# Side-chain swaps in a minibinder against a PemK/MazF family toxin

The target was a bacterial type II toxin-antitoxin system toxin of the PemK/MazF family.

Target sequence: MTPEQRTIVLIPVPFSDFSSTKRRPVLVLSTTAHNLRSEDVLVAAITSKLTRQRNSIRITAADLEQGTLKRDSLVRADKIYTLSKSLLLKQFGKLSEAKFRRVLSALDKVLGR

Starting minibinder sequence: MSIKEELKELIKKNPQLKEIFEDILDVAPFYGPFDDETLKEMEEELSSYPPEAVKELKELFKKNPEYKKAFFELLEEELQ

Folding the sequences together gives this model.
Amino acid sequence: MTPEQRTIVLIPVPFSDFSSTKRRPVLVLSTTAHNLRSEDVLVAAITSKLTRQRNSIRITAADLEQGTLKRDSLVRADKIYTLSKSLLLKQFGKLSEAKFRRVLSALDKVLGR
Amino acid sequence: MSIKEELKELIKKNPQLKEIFEDILDVAPFYGPFDDETLKEMEEELSSYPPEAVKELKELFKKNPEYKKAFFELLEEELQ
Repeated sequence: MTPEQRTIVLIPVPFSDFSSTKRRPVLVLSTTAHNLRSEDVLVAAITSKLTRQRNSIRITAADLEQGTLKRDSLVRADKIYTLSKSLLLKQFGKLSEAKFRRVLSALDKVLGR
Repeated sequence: MSIKEELKELIKKNPQLKEIFEDILDVAPFYGPFDDETLKEMEEELSSYPPEAVKELKELFKKNPEYKKAFFELLEEELQ
């Protein structure tokens, strides 16, 4: 599948034993146009642990244009992955434009812009 | 001790299982209501982990289906 920008998707990531995968929620950062023309997409990690997290943006159910969020979560603007779009397991929803801009602003700060 | 307490102890003493439980808590908020379809999908998520990491948990699920119910109740409690 080709995800749109701002979608929240489930991806496989190596588990601590490296022989299997754990499944993680991530926010698609790369533009829809990029995702159409490229095998790889750029994503940011999401966690439901609301502990101290620099460069993280809190998201709530009200921030989703599509989908469900039963517990506030953090988008980690400092935890970025590239992965093949063929590895995407499931699409959960889509983050609002307003909150997505907050995520991009946080990433700009991590990058010194 | 209750089934739920037994599961809490198993998760607490098993670092890989604790990591798995916390990983599931990161994903669980994005699922809808814990209806039968959702629970089936979340059980399939357990199958992506190494068999040895989830072995004790799966053995408990086979021994008594109430362990599976209790496991998802623990997840639901953490989401509140």

Every structure and every effect on binding described here was computed, and none was measured.

1. Relative to the starting design, I20V+V27Q was predicted to weaken the association with the target greatly. In the binder's second helix, V27 had rested against the target's L10, P25 and F92. Glutamine kept only L10 of these and hydrogen-bonded to the backbone of the target's R23, while V20 retained the isoleucine's contact with the target's F15. A polar amide was plausibly a poor match for the nonpolar patch around V27, although the shorter side chain at position 20 may also have mattered.

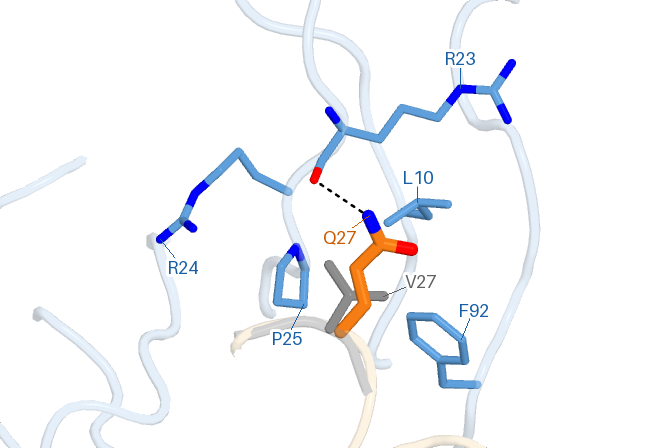
The binder's V27Q swap, with the old side chain in gray, the new one in orange and the target's L10, R23, R24, P25 and F92 in blue. Each close-up shows one of several predicted models, with close polar atoms joined by dashes; the text goes by what most predictions agree on, which may be fewer bonds.

2. Engagement of the target by the D26P+E45M variant was predicted to wane sharply. The binder's D26, also in the second helix, had formed a salt bridge with the target's R24, hydrogen-bonded to its T47 and S48, and touched its P25. Proline, which has no polar side chain and tends to distort helices, merely leaned on R24. In the binder's third helix, M45 lay against the target's R23 as the glutamate had, so the lost network at position 26 seemed the likelier cause.

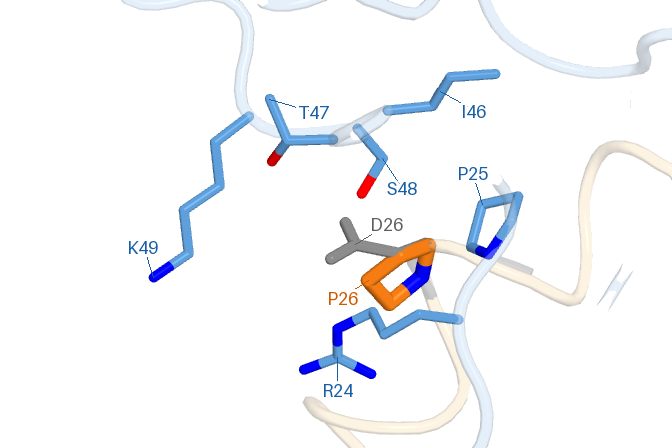
The binder's D26P swap beside target residues R24, P25, T47 and S48.

3. Consider F30M+P50N, which was predicted to worsen binding severely. The binder's F30, at the end of the second helix, had occupied a hydrophobic pocket lined by the target's I8, P25, I46, L69 and F92. Its P50, in the loop after the third helix, had touched the target's F15 and S20. The variant could not be placed reliably on the target, so its contacts were unknown. Losing either the aromatic ring or the rigid proline could have been responsible.

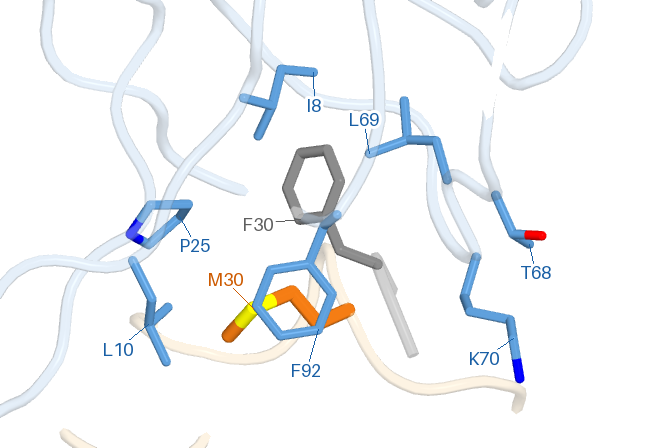
The binder's F30M swap among target residues I8, P25, L69 and F92.

4. The E44W+S48W variant was flagged as probably far looser than the best design so far. In the binder's third helix, E44 had only grazed the target's R23, and S48 had hydrogen-bonded to the backbone of the target's T21. Both tryptophans settled against R23, and that bond disappeared. Aromatic rings can stack favorably on arginine, but here the added bulk apparently did not repay the loss of polar groups.

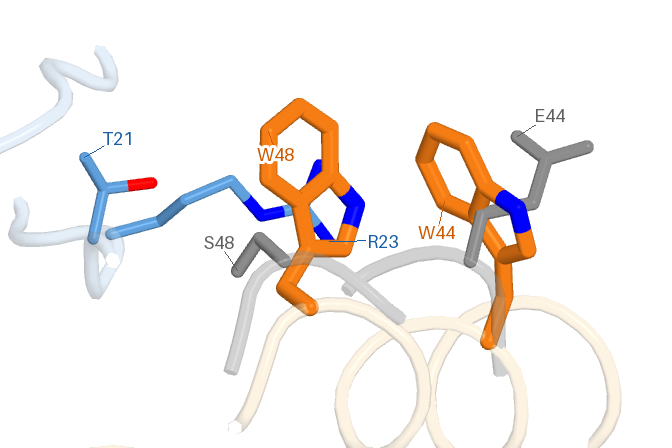
The binder's E44W and S48W swaps near target residues T21 and R23.

5. For binding to the target, D26Q+E45Y was predicted to be roughly neutral. The binder's Q26 gave up the salt bridge with the target's R24 but preserved the hydrogen bonds to its T47 and S48. The binder's Y45 stayed against the target's R23, bonded to that residue's backbone and also reached its K22. Hydrogen bonding at position 26 may therefore have mattered more than charge, unless the tyrosine offset a loss. Neither swap was carried forward.

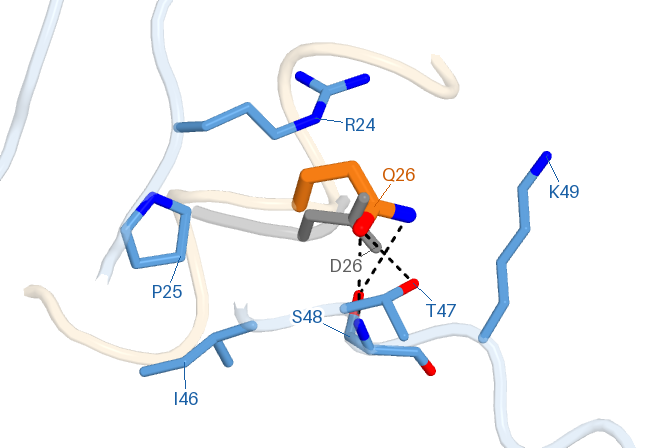
The binder's D26Q swap beside target residues R24, T47 and S48.

6. Relative to the best design so far, E22D+E44Q was predicted to weaken the association. In the binder's second helix, D22 maintained the glutamate's contact and salt bridge with the target's K49, while Q44 lost what had been only a marginal contact with the target's R23. These small changes did not explain the result. Aspartate's lower helix propensity and the removal of a negative charge near a basic surface were both possible contributors.

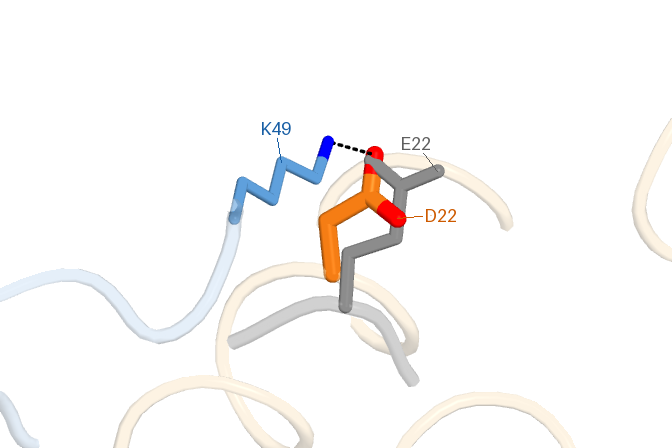
The binder's E22D swap next to the target's K49.

7. Engagement of the target by the F30P+E78Y variant was expected to fall steeply. No dependable bound arrangement emerged. Proline could hardly have filled the pocket that held the binder's F30. The binder's E78, in the fifth helix, had bonded to the target's R71 through its backbone, which tyrosine could in principle also do. Suspicion thus fell mainly on position 30, although the swaps were not separated.

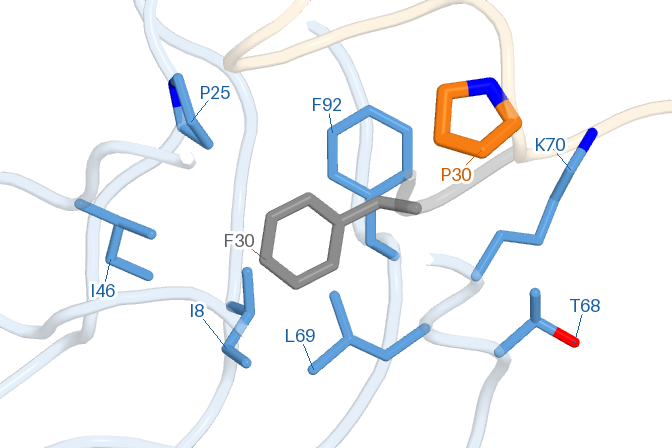
The binder's F30P swap, with the variant laid onto the earlier design's pose, near target residues I8, P25, I46, L69 and F92.

8. Consider E22W+D23W, which tended to worsen predicted binding. These neighboring acids in the binder's second helix had formed salt bridges with the target's K49 and R24, respectively. W22 instead lay along the target's K49 and R71, and W23 along its F15 and K22. The larger contact surface apparently failed to replace the charge pairing on this basic face.

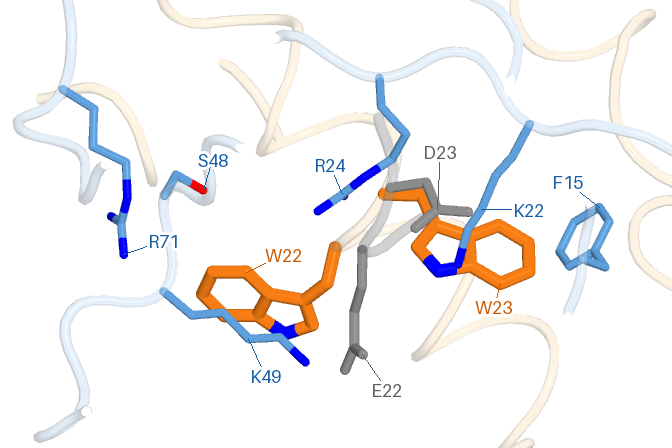
The binder's E22W and D23W swaps among target residues F15, K22, R24, K49 and R71.

9. The L25Y+Y49L variant was flagged as probably much looser than the best design so far. In the binder's second helix, Y25 kept the backbone hydrogen bond to the target's S48 and added contacts with that serine and with R71, including a hydrogen bond to the arginine. The binder's loop residue Y49, however, had rested on the target's F15 and K22, whereas leucine only brushed its T21 and K22. The missing ring, well suited to both a phenylalanine and a lysine's aliphatic stem, was the more plausible liability.

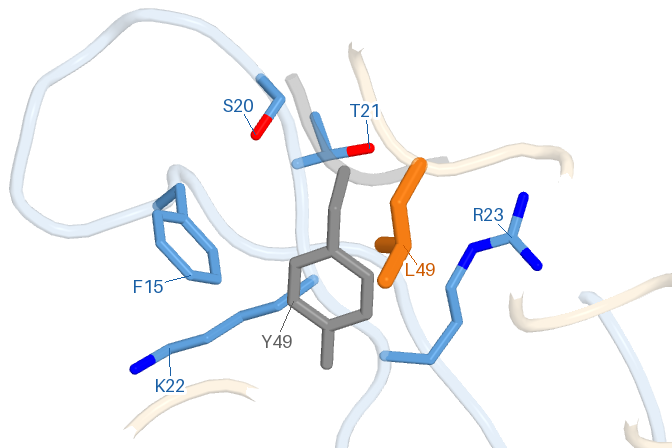
The binder's Y49L swap near target residues F15, T21 and K22.

10. For binding to the target, I20M+G32L was predicted to be strongly detrimental. The binder's M20 did not hold the isoleucine's contact with the target's F15. In the loop after the second helix, the binder's G32 had made a backbone hydrogen bond to the target's K70, and leucine touched that lysine without the bond. Glycine may have permitted a loop shape that leucine could not adopt, but either swap could have been costly.

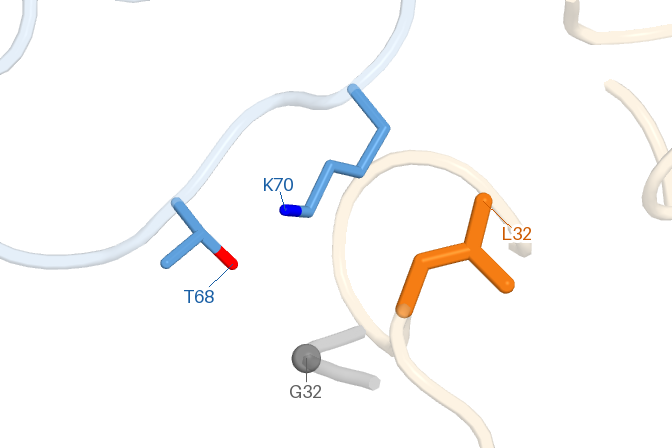
The binder's G32L swap near target residues T68 and K70.

11. Relative to the best design so far, D26R+E41T was predicted to weaken the association markedly. The binder's R26 put a positive charge beside the target's R24 and lost the hydrogen bonds to its T47 and S48. In the binder's third helix, T41 scarcely reached the target's K90, with which the glutamate had formed a salt bridge. Both swaps removed an acid from a basic partner, and repulsion probably added to the cost.

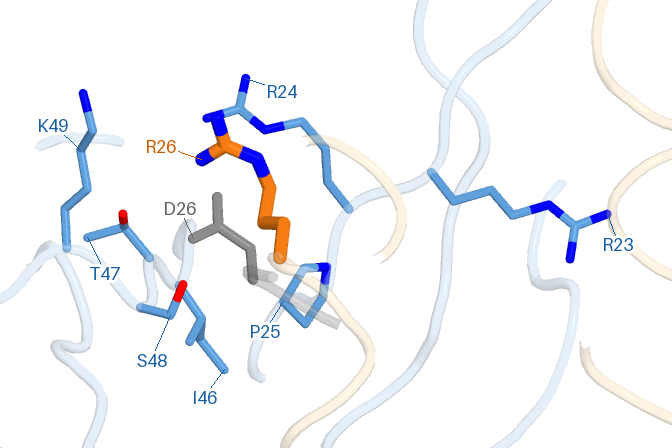
The binder's D26R swap beside target residues R24, T47 and S48.

12. Engagement of the target by the E22N+F30W variant was predicted to persist essentially unchanged. The binder's W30 kept the phenylalanine's pocket contacts and extended to the target's I59 and L64. Its N22 still touched the target's K49 but without a salt bridge, and the bridge from the binder's D23 to the target's R24 also lapsed. The pocket seemed to accept a larger ring, with any gain perhaps cancelled by the lost charge pairs. The starting design remained the best so far.

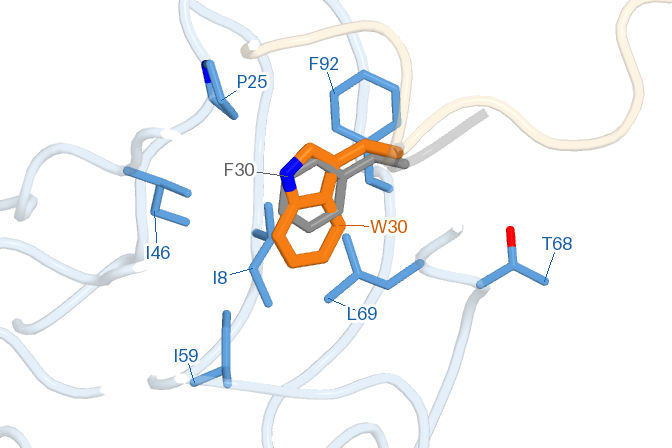
The binder's F30W swap among target residues I8, P25, I46, I59, L69 and F92.

13. Consider V27E+Y49I, which was expected to worsen binding greatly. The complex was too uncertain for new contacts to be assigned. The swaps put a charge where the binder's V27 had met the target's nonpolar L10, P25 and F92, and removed the ring that had met the target's F15 and K22. Both echoed variants 1 and 9, though neither position was changed alone.

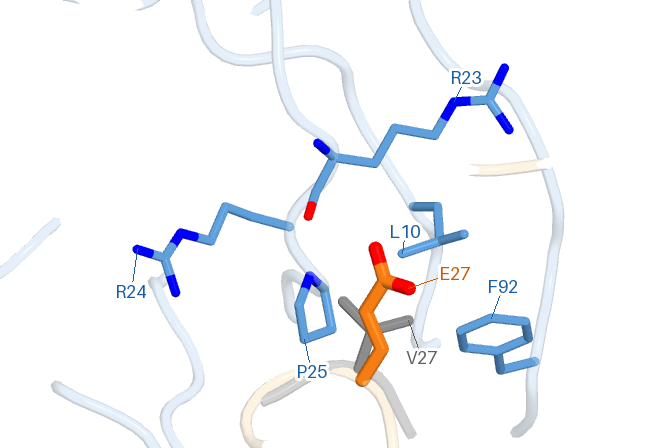
The binder's V27E swap near target residues L10, P25 and F92.

14. The D26Y+E78F variant was flagged as probably looser than the best design so far. The binder's Y26 lay against the target's R24 and T47 but made neither the aspartate's salt bridge nor its hydrogen bonds. Its F78 preserved the backbone bond to the target's R71. This fitted the other swaps at position 26, among which only glutamine had kept the hydrogen bonds and appeared in a variant with no predicted loss.

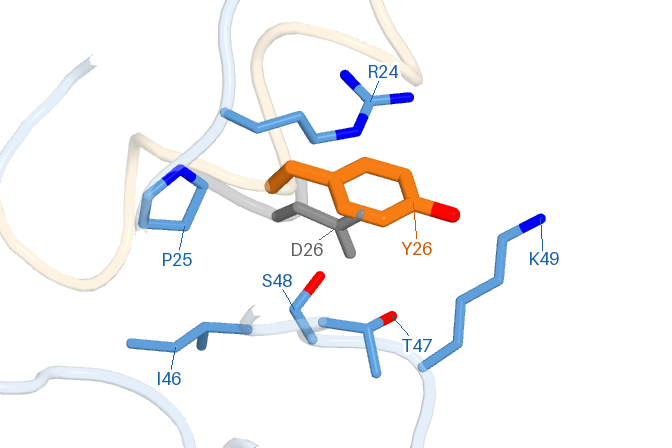
The binder's D26Y swap beside target residues R24, T47 and S48.

15. For binding to the target, E19K+S48R was predicted to be beneficial. In the binder's second helix, K19 lost the glutamate's contact with the target's F15 and replaced a salt bridge to its K22 with a like-charge approach. The binder's R48 exchanged the serine's bond to the target's T21 for one from its own backbone to the target's S20, and lay against the target's R23 despite their shared charge. Elsewhere, the binder's D23 gained a backbone bond to the target's R24, E45 bonded to the backbone of the target's R23, and E78 formed a salt bridge with the target's R71. Charge alone would have suggested a loss, so these surrounding adjustments may have accounted for the gain. Both swaps were carried forward in the new best design so far.

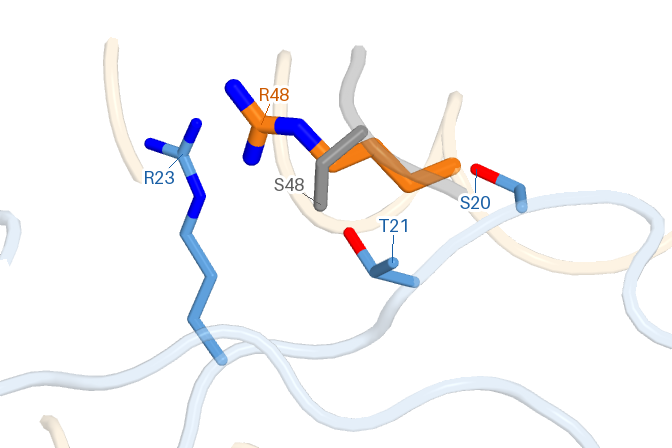
The binder's S48R swap near target residues S20, T21 and R23.

16. Relative to the best design so far, which now carried K19 and R48, R48S+P50R was predicted to weaken the association substantially. The binder's restored serine hydrogen-bonded to the target's R23, but the backbone bond to its S20 was gone. The binder's R50 found no lasting partner, whereas proline had rested on the target's F15. Proline may have both shaped the loop and supplied nonpolar surface, although the reversion shared the suspicion.

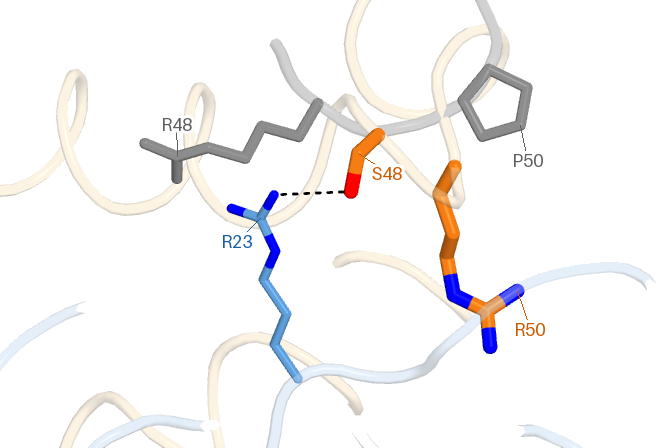
The binder's R48S and P50R swaps near the target's R23, with the old binder laid onto the new pose.

17. Engagement of the target by the P29A+E78Q variant was predicted to intensify. Near the end of the binder's second helix, A29 retained the backbone-to-backbone hydrogen bond with the target's K70 and the contact with its R71, though it no longer pressed against K70. The binder's Q78 kept its backbone bond to R71 but lost the salt bridge. The binder's L25 traded its bond to the target's S48 for contact with R71, Y31 regained the target's K90, and V27 left the target's P25 and F92. These mixed changes did not clearly explain the gain, although alanine may have suited the helix better than proline. Both swaps joined K19 and R48 in the best design so far.

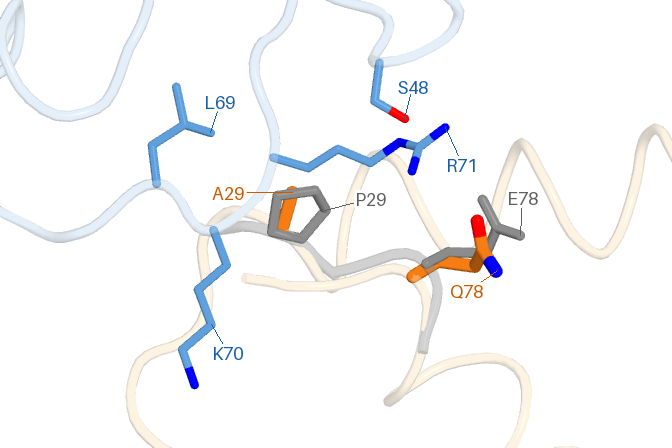
The binder's P29A and E78Q swaps near target residues K70 and R71.

18. Consider I3P+R48S, which tended to worsen predicted binding. Position 3, in the binder's first helix, made no persistent target contact as either residue. The binder's S48 returned to bonding with the backbone of the target's T21, giving up the arginine's interactions with the target's S20 and R23. Together with variant 16, this suggested that R48 was useful, but a proline in the first helix could also have disturbed the fold. Neither swap was kept.

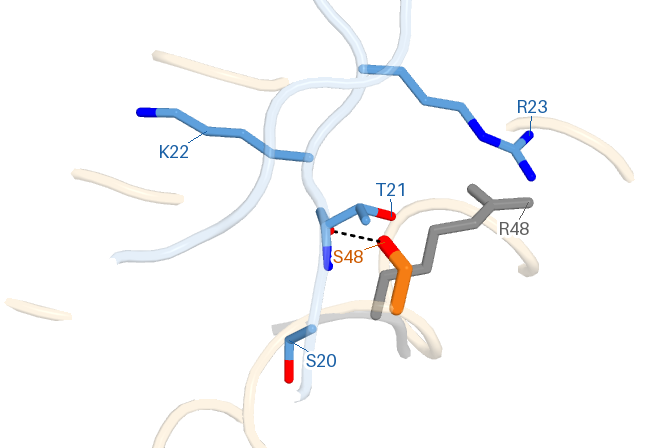
The binder's R48S swap near target residues S20, T21, K22 and R23.

The best design overall was variant 17, which carried E19K+P29A+S48R+E78Q. It was predicted to bind far better than the starting design, and its interface was modelled with confidence.

Final minibinder sequence: MSIKEELKELIKKNPQLKKIFEDILDVAAFYGPFDDETLKEMEEELSRYPPEAVKELKELFKKNPEYKKAFFELLEEQLQ

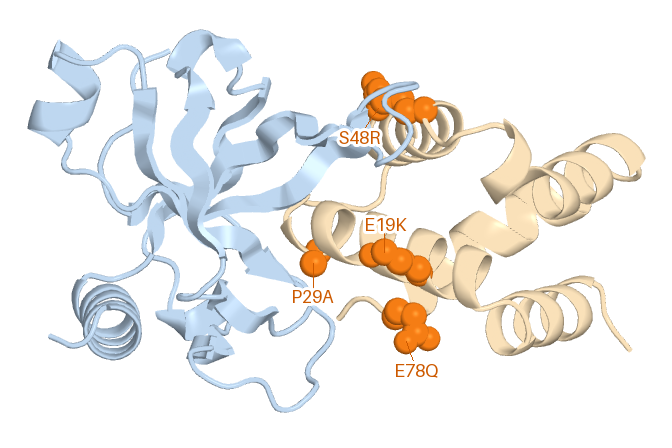
The whole final complex, with the target in pale blue, the binder in pale orange and the side chains that differ from the start as orange spheres.

Because the swaps always came in pairs, the preferences at individual positions remained inferences. The predictions favored a binder with an aromatic side chain at position 30, phenylalanine or perhaps tryptophan, in the target's pocket of I8, P25, I46, L69 and F92, and a small nonpolar one at position 27 against the target's L10. At position 26 they favored a hydrogen-bonding partner for the target's T47 and S48, with aspartate also pairing with its R24. The binder's E22 and D23 complemented the target's K49, K22 and R24, while its Y49 and P50 covered the target's F15. Along the target's K70 and R71 loop, the favored design made backbone hydrogen bonds through A29, G32 and Q78, among others. Arginine appeared preferable to serine at binder position 48, and lysine was at least tolerated at 19, so a nearby like charge was not always disqualifying.

The predictions argued against proline, arginine or tyrosine at binder position 26, polar or charged residues at 27, loss of the aromatic rings at 30 or 49, and replacement of I20, G32 or P50. They also disfavored trading the binder's polar surface residues for pairs of tryptophans, which added contacts with the target but lowered predicted binding.